Designing an antibody Fv against a YcgL domain protein

The target is a YcgL domain-containing protein from Gammaproteobacteria, and the sequence used here may be a single domain of it.

Target sequence: MYIFSVTAKTRHDIEGFSKGQEVPFIVYINFKDLYGAEKLCQIFVIKEGFYDVVIEKRKLITEKSLQDQSLVEKDKALQEALKTGYTIQLFSRH

Starting antibody Fv: VH: EVTLKESGPALVKPTQTLTLTCTFSGFRLRIGFLGVGWIRQPPGKALEWLANIEYDDEKYYNPSLKNRLTISKDTSKNQVVLTMTNMDPVDTATYYCARARSTRYDVWGQGTMVTVSS VL: DIQMTQSPSSLSASVGDRVTITCLASEDVDNRLAWYQQKPGKAPKLLIYAARFRESGVPSRFSGSGSGTDYTLTISSLQPEDFATYYCQQAGGTSWTFGGGTKVEIK

This is the structural model for those sequences.
């Protein structure tokens, strides 16, 4: 599974963000190939109503990390991505 | 509220080892893109990056200081520790820890001044 | 290691001026560039990340642009609270690097 640190602008008002505002989020892609996972990431973010998409960072979630309960405990976004193939997790504003 | 606080000695003698602790609250190092970094700033000079540590214990060091730096974490205590060996008067600086989010530092500690003098 | 050349090292400007600060990277950093503001005695504050995105709570007069090796911070209309030192920071590789800083002073 790959995770991507993404920033994009929202086309519509959403909770915590106005139309055209920059939104940071994490995209989880349960796919074995980095190139394919990156393309799926861009496709899903655009389909969710975002534009001006930037992938800032990418990371492979290793099997060691998936087996570490202190890292995976109560991570609903990760568990959903393992089940359905992907998750987009928005960051709340501080 | 997200906070980070540096703790350690204010005065260190030349050749001694500096140990700094960053205690943070309001977040945890879990699967994602959060990490902790260390940055220093000599009086009146520019920021200098020292090290980063990530949730999976991946560690990154300033290449010019790599042989002198060790970064580690204790996830259960929400602490990150930086050790810098063979301190010299030129290492006199304010030392910051900061939360790394992806490619940036979004929250900084207040900094701690470390003076290296005989 | 990716070197950052920040220019100018200092500038004087009046309230209402348009201010432009430049950072040049020795290698392509692929928009992995942040801008910080620092006031005397204070920790740096994040302004811009990923070359062009404003951090939450940062006024819209701050903008970032550029790509590859060339990046720019622009303050469209300088305000009294904007007199500070500004730093860029790259994350294009595993080693991070700050620029030398730009001190913005009142004319």
């Amino acid at each position: 599974m790959y995770i991507f640190s993404v920033t994009a602008k929202t086309r519509h008002d959403i909770e915590g963000f106005s139309k055209g505002q920059e939104v940071p989020f994490i995209v989880y892609i349960n796919f074995k190939d980095l190139y394919g996972a990156e393309k799926l990431c861009q496709i899903f973010v655009i389909k969710e109503g975002f534009y001006d998409v930037v992938i800032e960072k990418r990371k492979l979630i290793t099997e060691k990390s998936l087996q570490d309960q202190s890292l995976v405990e109560k991570d609903k976004a990760l568990q959903e991505a393992l089940k359905t193939g992907y998750t987009i997790q928005l960051f709340s504003r501080h | 509220e997200v906070t980070l606080k540096e703790s350690g000695p204010a005065l260190v003698k030349p050749t001694q080892t500096l140990t700094l602790t960053c205690t943070f609250s309001g977040f945890r190092l879990r699967i994602g893109f959060l990490g902790v970094g260390w940055i220093r700033q000599p009086p009146g000079k520019a920021l200098e990056w020292l090290a980063n540590i990530e949730y999976d214990d991946e560690k990154y060091y300033n290449p010019s200081l790599k042989n002198r730096l060790t970064i580690s974490k204790d996830t259960s205590k929400n602490q990150v520790v930086l050790t810098m060996t063979n301190m010299d008067p030129v290492d006199t600086a304010t030392y910051y820890c900061a939360r790394a989010r992806s490619t940036r530092y979004d929250v900084w500690g207040q900094g701690t001044m470390v003076t290296v003098s005989s | 290691d990716i070197q950052m050349t920040q220019s100018p090292s200092s500038l004087s400007a009046s309230v209402g001026d348009r201010v432009t600060i430049t950072c040049l990277a020795s290698e392509d950093v692929d928009n992995r560039l942040a801008w910080y503001q620092q006031k005397p005695g204070k920790a740096p504050k994040l302004l811009i990340y990923a070359a062009r995105f404003r951090e939450s709570g940062v006024p819209s007069r701050f903008s970032g642009s550029g790509s590859g090796t060339d990046y720019t911070l622009t303050i469209s209309s300088l305000q009294p609270e904007d007199f500070a030192t500004y730093y860029c920071q790259q994350a294009g590789g595993t080693s991070w690097t700050f620029g030398g800083g730009t001190k913005v002073e009142i004319k």

The site lies mostly on the target's strands, where hydrophobic residues such as I3, F4 and I26 sit alongside the charged stretch E56, K57, R58 and K59. Binder residues are marked HC for the heavy chain or LC for the light chain, and unmarked residues belong to the target. Numbering runs sequentially along each chain and follows no antibody scheme. All structures and outcomes here are computed, and none has been confirmed by experiment.

1. What does HC I31Q do in CDR-H1? Result: Computed binding goes down sharply from the starting design. The isoleucine rests against the target's I61 and L71, while the glutamine variant cannot be placed on the target with confidence. A polar amide is probably a poor partner for these hydrophobic side chains.

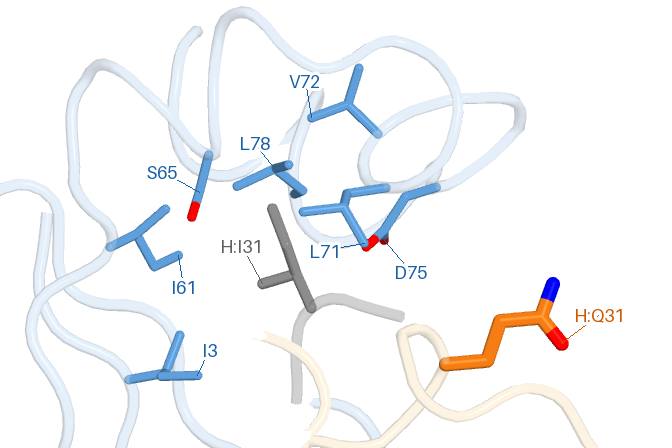
HC I31Q is laid onto the earlier design's pose near target I61 and L71, with the old side chain gray, the new one orange and target residues blue. Here and below, any dashes link polar atoms that lie close in one sampled model; the text follows the consensus of the predictions, so the two can differ.

2. How does HC G32P, one position along, fare? Result: Predicted affinity increases, and the edit is carried forward. Glycine only grazes I3 and I26, whereas proline packs against both. HC I31 loses its contacts with I61 and L71, and HC Y55 comes away from K59. The proline ring may outweigh those losses by covering hydrophobic surface and stiffening the loop.

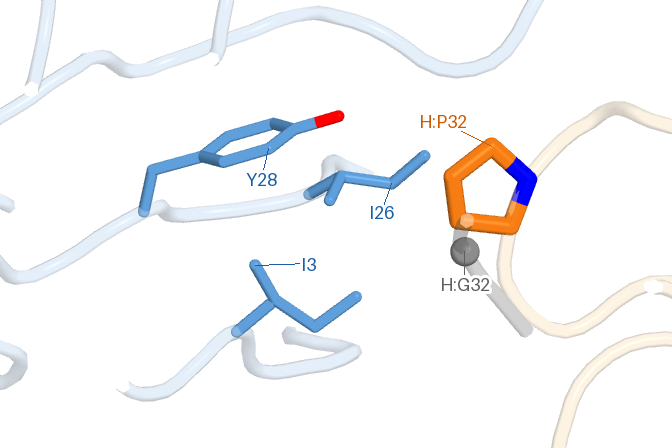
HC G32P is shown with target I3, I26 and Y28.

3. What happens with LC S56A in CDR-L2? Result: Predicted affinity is about the same as for the best design so far, so serine stays. The serine just brushes R93, and alanine settles against it. This contact with a target loop appears to add little.

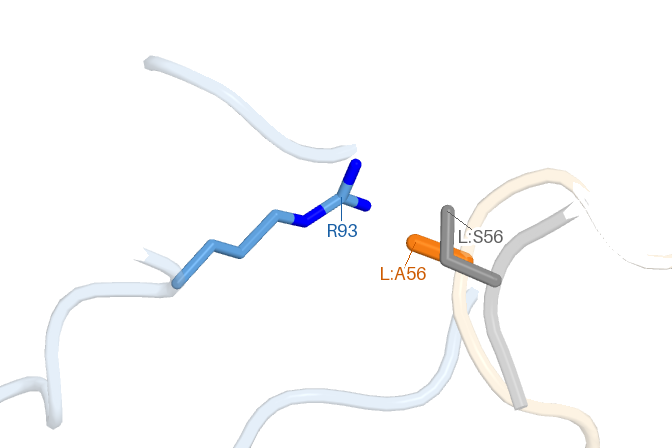
LC S56A is shown beside target R93.

4. What is the effect of HC F33W in CDR-H1? Result: The edit is predicted to impair binding and is dropped. Phenylalanine nestles among I3, F4, S5, I26, K57, R58, K59 and F91. Tryptophan keeps all but F91 and adds a hydrogen bond to the F4 backbone. Elsewhere, HC T103 gains contact with K57 and LC S56 forms a hydrogen bond to R93. The larger ring may fit less comfortably, though the contacts alone do not explain the decline.

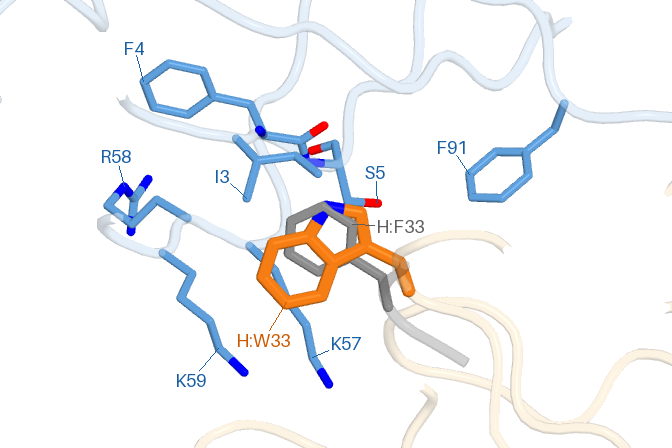
HC F33W is shown among target I3, F4, S5, K57, R58, K59 and F91.

5. How does LC S56G compare? Result: Computed binding is essentially unchanged, and serine again stays. Glycine, like serine, makes only glancing contact with R93. Together with the alanine variant, this suggests that the serine hydroxyl matters little.

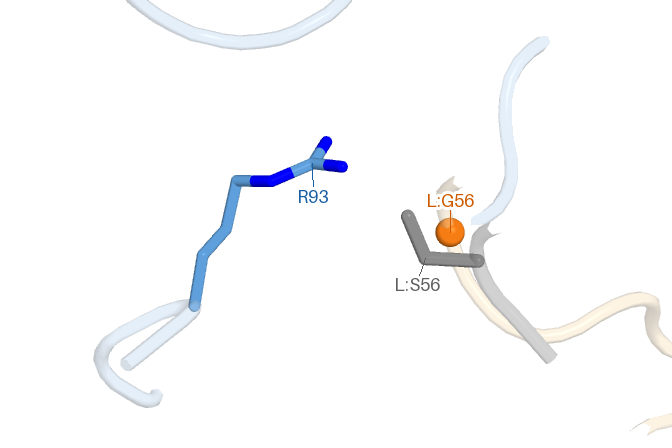
LC S56G is shown beside target R93.

6. What comes of HC Y60N in CDR-H2? Result: Computed binding goes up, making HC G32P/Y60N the best design so far. Tyrosine only skims K59, and asparagine has no lasting contact with the target. However, nearby HC E58 gains a salt bridge with K59. The benefit may therefore be indirect, with the smaller side chain giving the glutamate room to reach the lysine.

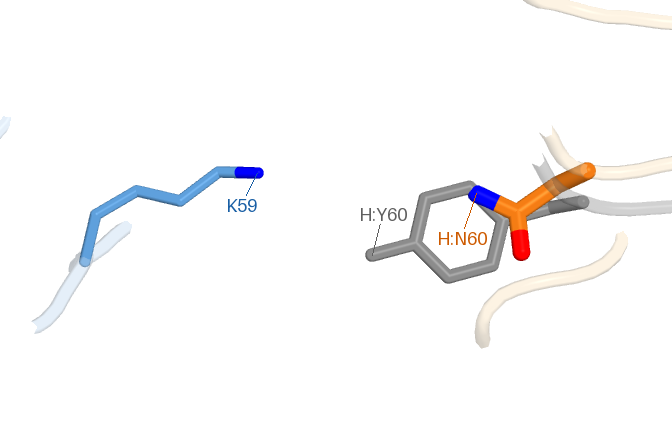
HC Y60N is shown with target K59.

7. What does LC R52H do in CDR-L2? Result: Predicted affinity is lower, so arginine is retained. The arginine forms a salt bridge with the target's D52, while histidine makes no consistent target contact. Being shorter and mostly uncharged at neutral pH, histidine probably cannot stand in as the partner for this aspartate.

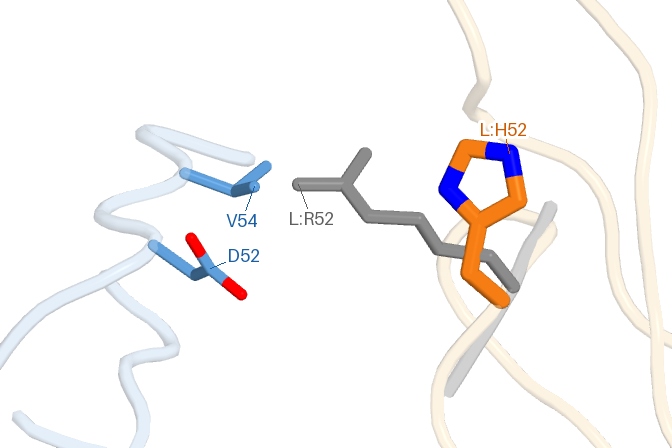
LC R52H is shown with target D52 and V54.

8. How does HC R104E in CDR-H3 fare? Result: Predicted affinity decreases steeply, and the edit is discarded. Arginine pairs with E56 in a salt bridge. With glutamate, the antibody adopts a different pose in which the new residue merely grazes F17. Placing a negative charge opposite E56 likely turns attraction into repulsion and disfavors the original arrangement.

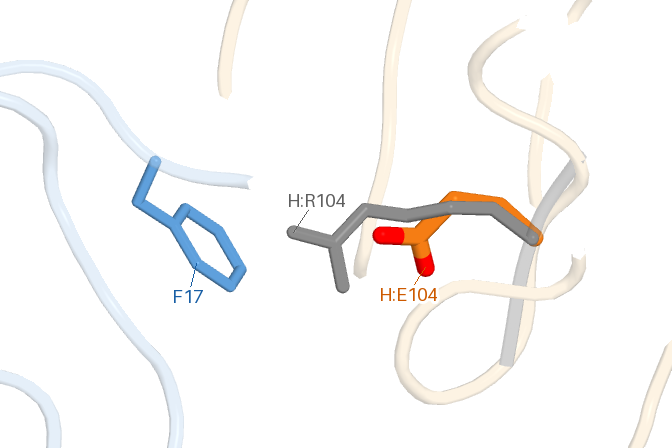
HC R104E is shown near target F17, with the old binder laid onto the new pose.

9. What happens with HC D56L in CDR-H2? Result: The edit is expected to reduce affinity greatly and is not kept. Aspartate makes a salt bridge with K59, whereas leucine simply lies against the lysine. In CDR-H1, HC F33 loses contact with I26 as HC I31 picks it up. Nonpolar contact with K59 seems a poor substitute for pairing with its charge.

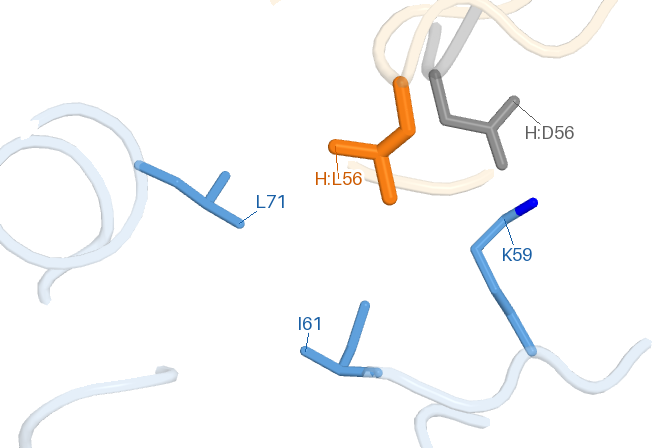
HC D56L is shown with target K59, I61 and L71.

10. What is the effect of HC F33G? Result: Computed binding goes down a long way, and phenylalanine stays. In the best design so far, its ring touches I3, F4, S5, I26 and the stretch from K57 to K59. Glycine removes the whole side chain, and no reliable pose emerges. The ring probably anchors the antibody across these strands.

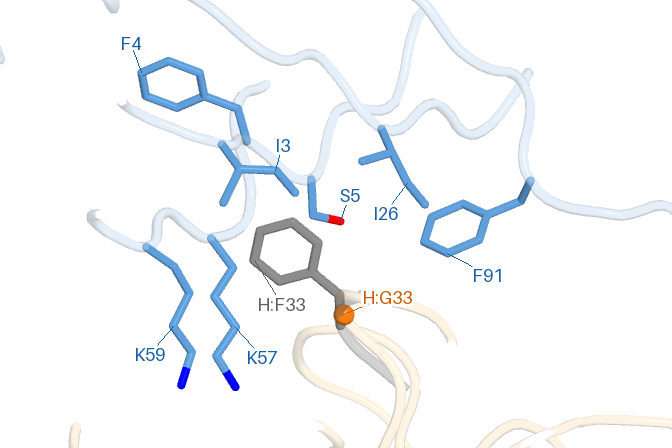
HC F33G is laid onto the earlier design's pose among target I3, F4, S5, I26, K57 and K59.

11. What comes of HC S102R in CDR-H3? Result: Predicted affinity is much lower, so serine remains. Serine hydrogen-bonds to S5 and, through its backbone, to K57. Arginine preserves those bonds, presses against S5, P24 and E56, and hydrogen-bonds to the backbones of V6 and F25, while HC R101 loses contact with F91. The added contacts do not account for so large a drop. One possibility is that fitting a long, charged side chain into this space costs more than they return.

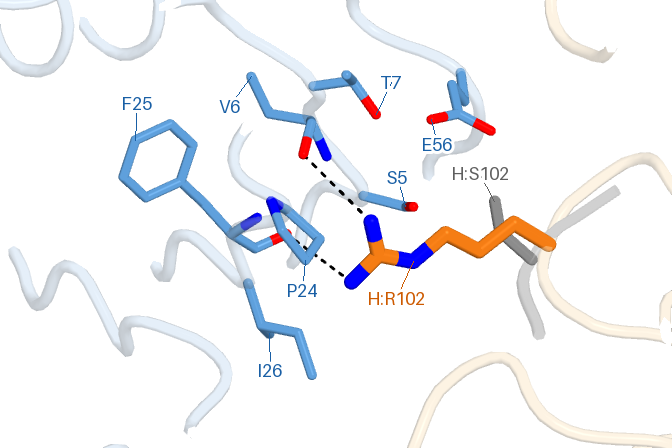
HC S102R is shown with target S5, V6, P24, F25 and E56.

12. How does HC F33S compare? Result: This edit is predicted to impair binding severely and is set aside. Phenylalanine spans the surface from I3 and I26 to K59, but the serine variant yields no trustworthy placement. As with glycine, a small residue apparently cannot replace the ring's broad nonpolar contact.

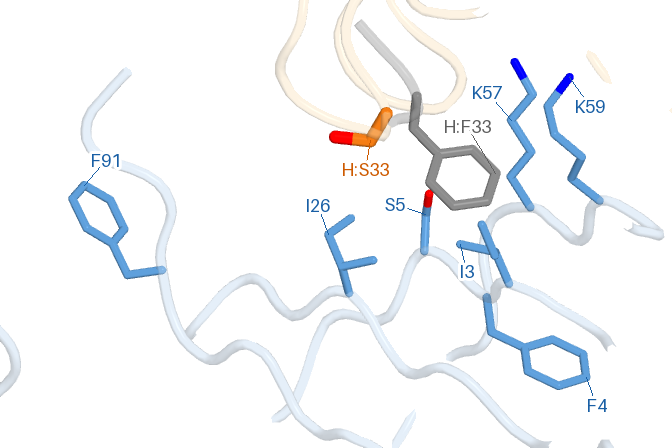
HC F33S is laid onto the earlier design's pose among target I3, F4, S5, I26, K57 and K59.

13. What does LC R52G do? Result: Predicted affinity decreases, and the edit is dropped. The salt bridge to the target's D52 disappears, and glycine offers no stable contact in its place. Added loop flexibility could contribute, but the lost charge pair is the simpler explanation, since it also fits histidine.

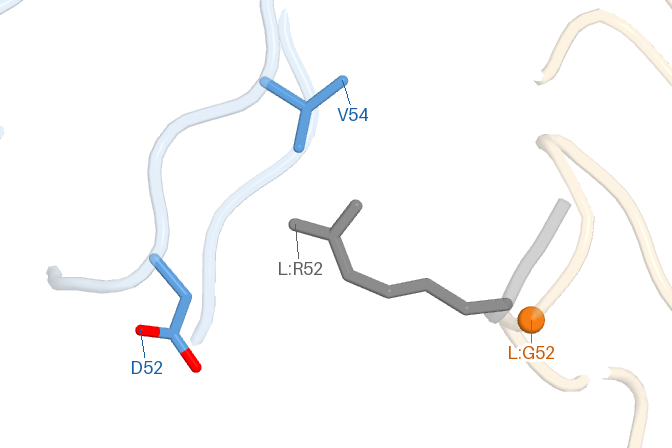
LC R52G is shown with target D52 and V54.

14. What happens with LC R52S? Result: Computed binding goes down, so arginine stays. Serine can form hydrogen bonds, yet here it finds no steady partner to replace the salt bridge with D52. All three substitutions suggest that this position needs reach and positive charge.

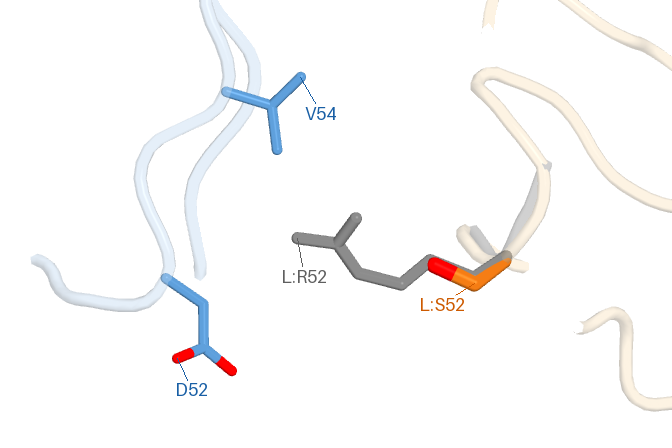
LC R52S is shown with target D52 and V54.

15. How does HC T103N in CDR-H3 fare? Result: It is expected to reduce affinity, and threonine is kept. Threonine hydrogen-bonds to E56, while asparagine bonds to that residue's backbone and leans on K57. Meanwhile, LC R32 loses its hydrogen bond to the E56 backbone, and LC A50 no longer rests against E56. Asparagine may be taking over a light-chain interaction and disturbing the fit around this glutamate.

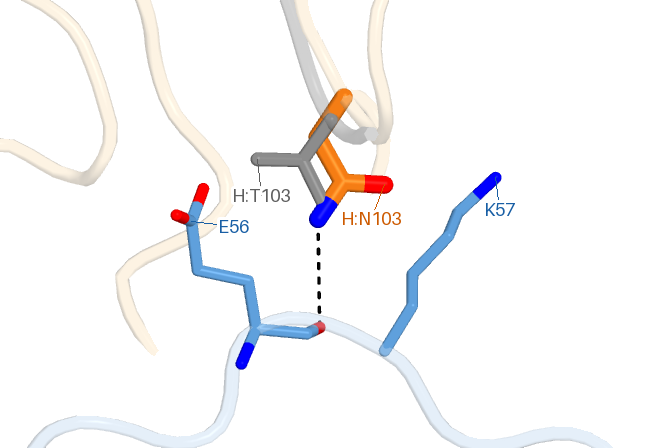
HC T103N is shown with target E56 and K57.

16. What is the effect of HC R101F in CDR-H3? Result: Predicted affinity is higher, and the edit joins HC G32P/Y60N in the best design so far. Arginine lies against F91, and phenylalanine keeps that contact while also reaching I26. An aromatic ring plausibly suits this hydrophobic patch better than a charged side chain does. The gain comes even though LC R52 now sits near the like-charged K9.

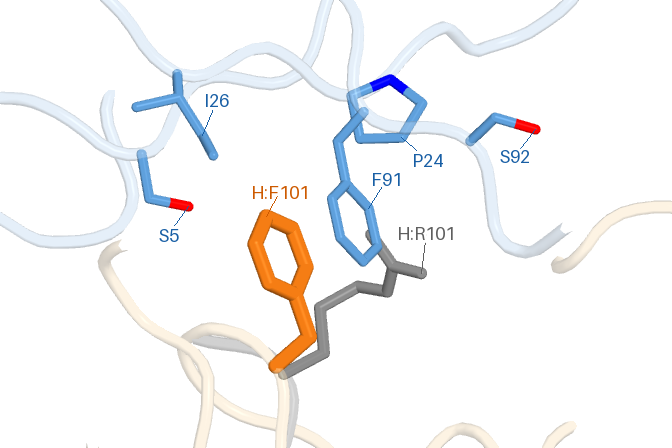
HC R101F is shown with target P24, I26 and F91.

17. What comes of HC F33Y? Result: Predicted affinity decreases sharply, and phenylalanine is retained. The antibody moves to another pose, trading the ring's contacts around I3, I26 and K57 for tyrosine contacts with Q89, L90 and S92, including a hydrogen bond to the L90 backbone. Tyrosine adds only a hydroxyl, so the original niche may lack either the room or a polar partner for it.

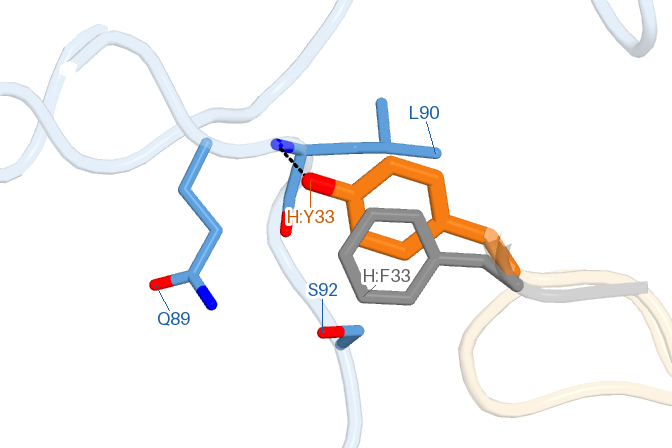
HC F33Y is shown near target Q89, L90 and S92, with the old binder laid onto the new pose.

18. What does the framework edit LC Y49Q do? Result: Computed binding goes down, so tyrosine stays. Its ring lies against T7 and E56, and glutamine exchanges that packing for a hydrogen bond to T7. The broad aromatic surface seems to be worth more here than the polar bond from a flexible side chain.

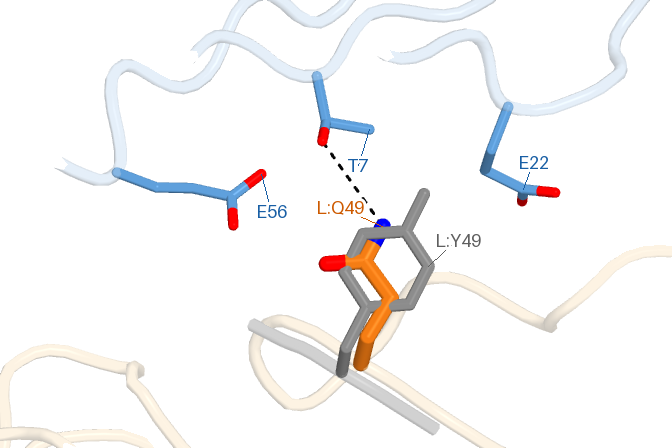
LC Y49Q is shown with target T7, E22 and E56.

The best design overall carries HC G32P/Y60N/R101F with an unchanged light chain. Its predicted affinity is much higher than that of the starting design, and its interface is modelled with confidence.

Final design: VH: EVTLKESGPALVKPTQTLTLTCTFSGFRLRIPFLGVGWIRQPPGKALEWLANIEYDDEKNYNPSLKNRLTISKDTSKNQVVLTMTNMDPVDTATYYCARAFSTRYDVWGQGTMVTVSS VL: DIQMTQSPSSLSASVGDRVTITCLASEDVDNRLAWYQQKPGKAPKLLIYAARFRESGVPSRFSGSGSGTDYTLTISSLQPEDFATYYCQQAGGTSWTFGGGTKVEIK

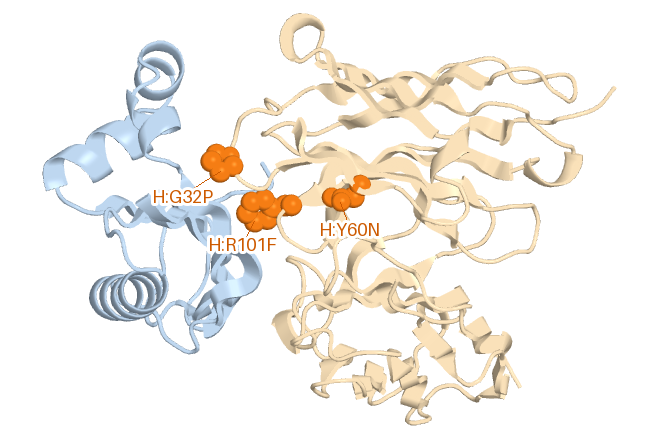
The whole final complex is shown with the target pale blue, the binder pale orange and the side chains that differ from the start as orange spheres.

So what does this target want from a binder? The predictions favor close nonpolar packing over I3, I26 and F91, supplied by proline at HC 32 and phenylalanine at HC 33 and HC 101. HC 33 is especially selective: tryptophan lowers predicted affinity, and glycine, serine and tyrosine lower it greatly.

Around that patch, the predictions favor complementary charges. HC E54, HC D56 and HC E58 gather around K59, with asparagine at HC 60 apparently helping the last of these into place. Arginine at HC 104 pairs with the target's E56, and arginine at LC 52 with its D52. Serine is preferred to arginine at HC 102, threonine to asparagine at HC 103, and tyrosine to glutamine at LC 49, while LC 56 accepts serine, alanine or glycine about equally.

The predictions argue against removing or reversing the charges in those salt bridges, replacing the HC 33 ring, or putting bulkier residues at HC 102 and HC 103. They also disfavor glutamine in place of the hydrophobic HC I31, at least in the starting design. Extra contacts alone do not ensure better computed binding at this site, where a side chain's size and charge appear to matter more.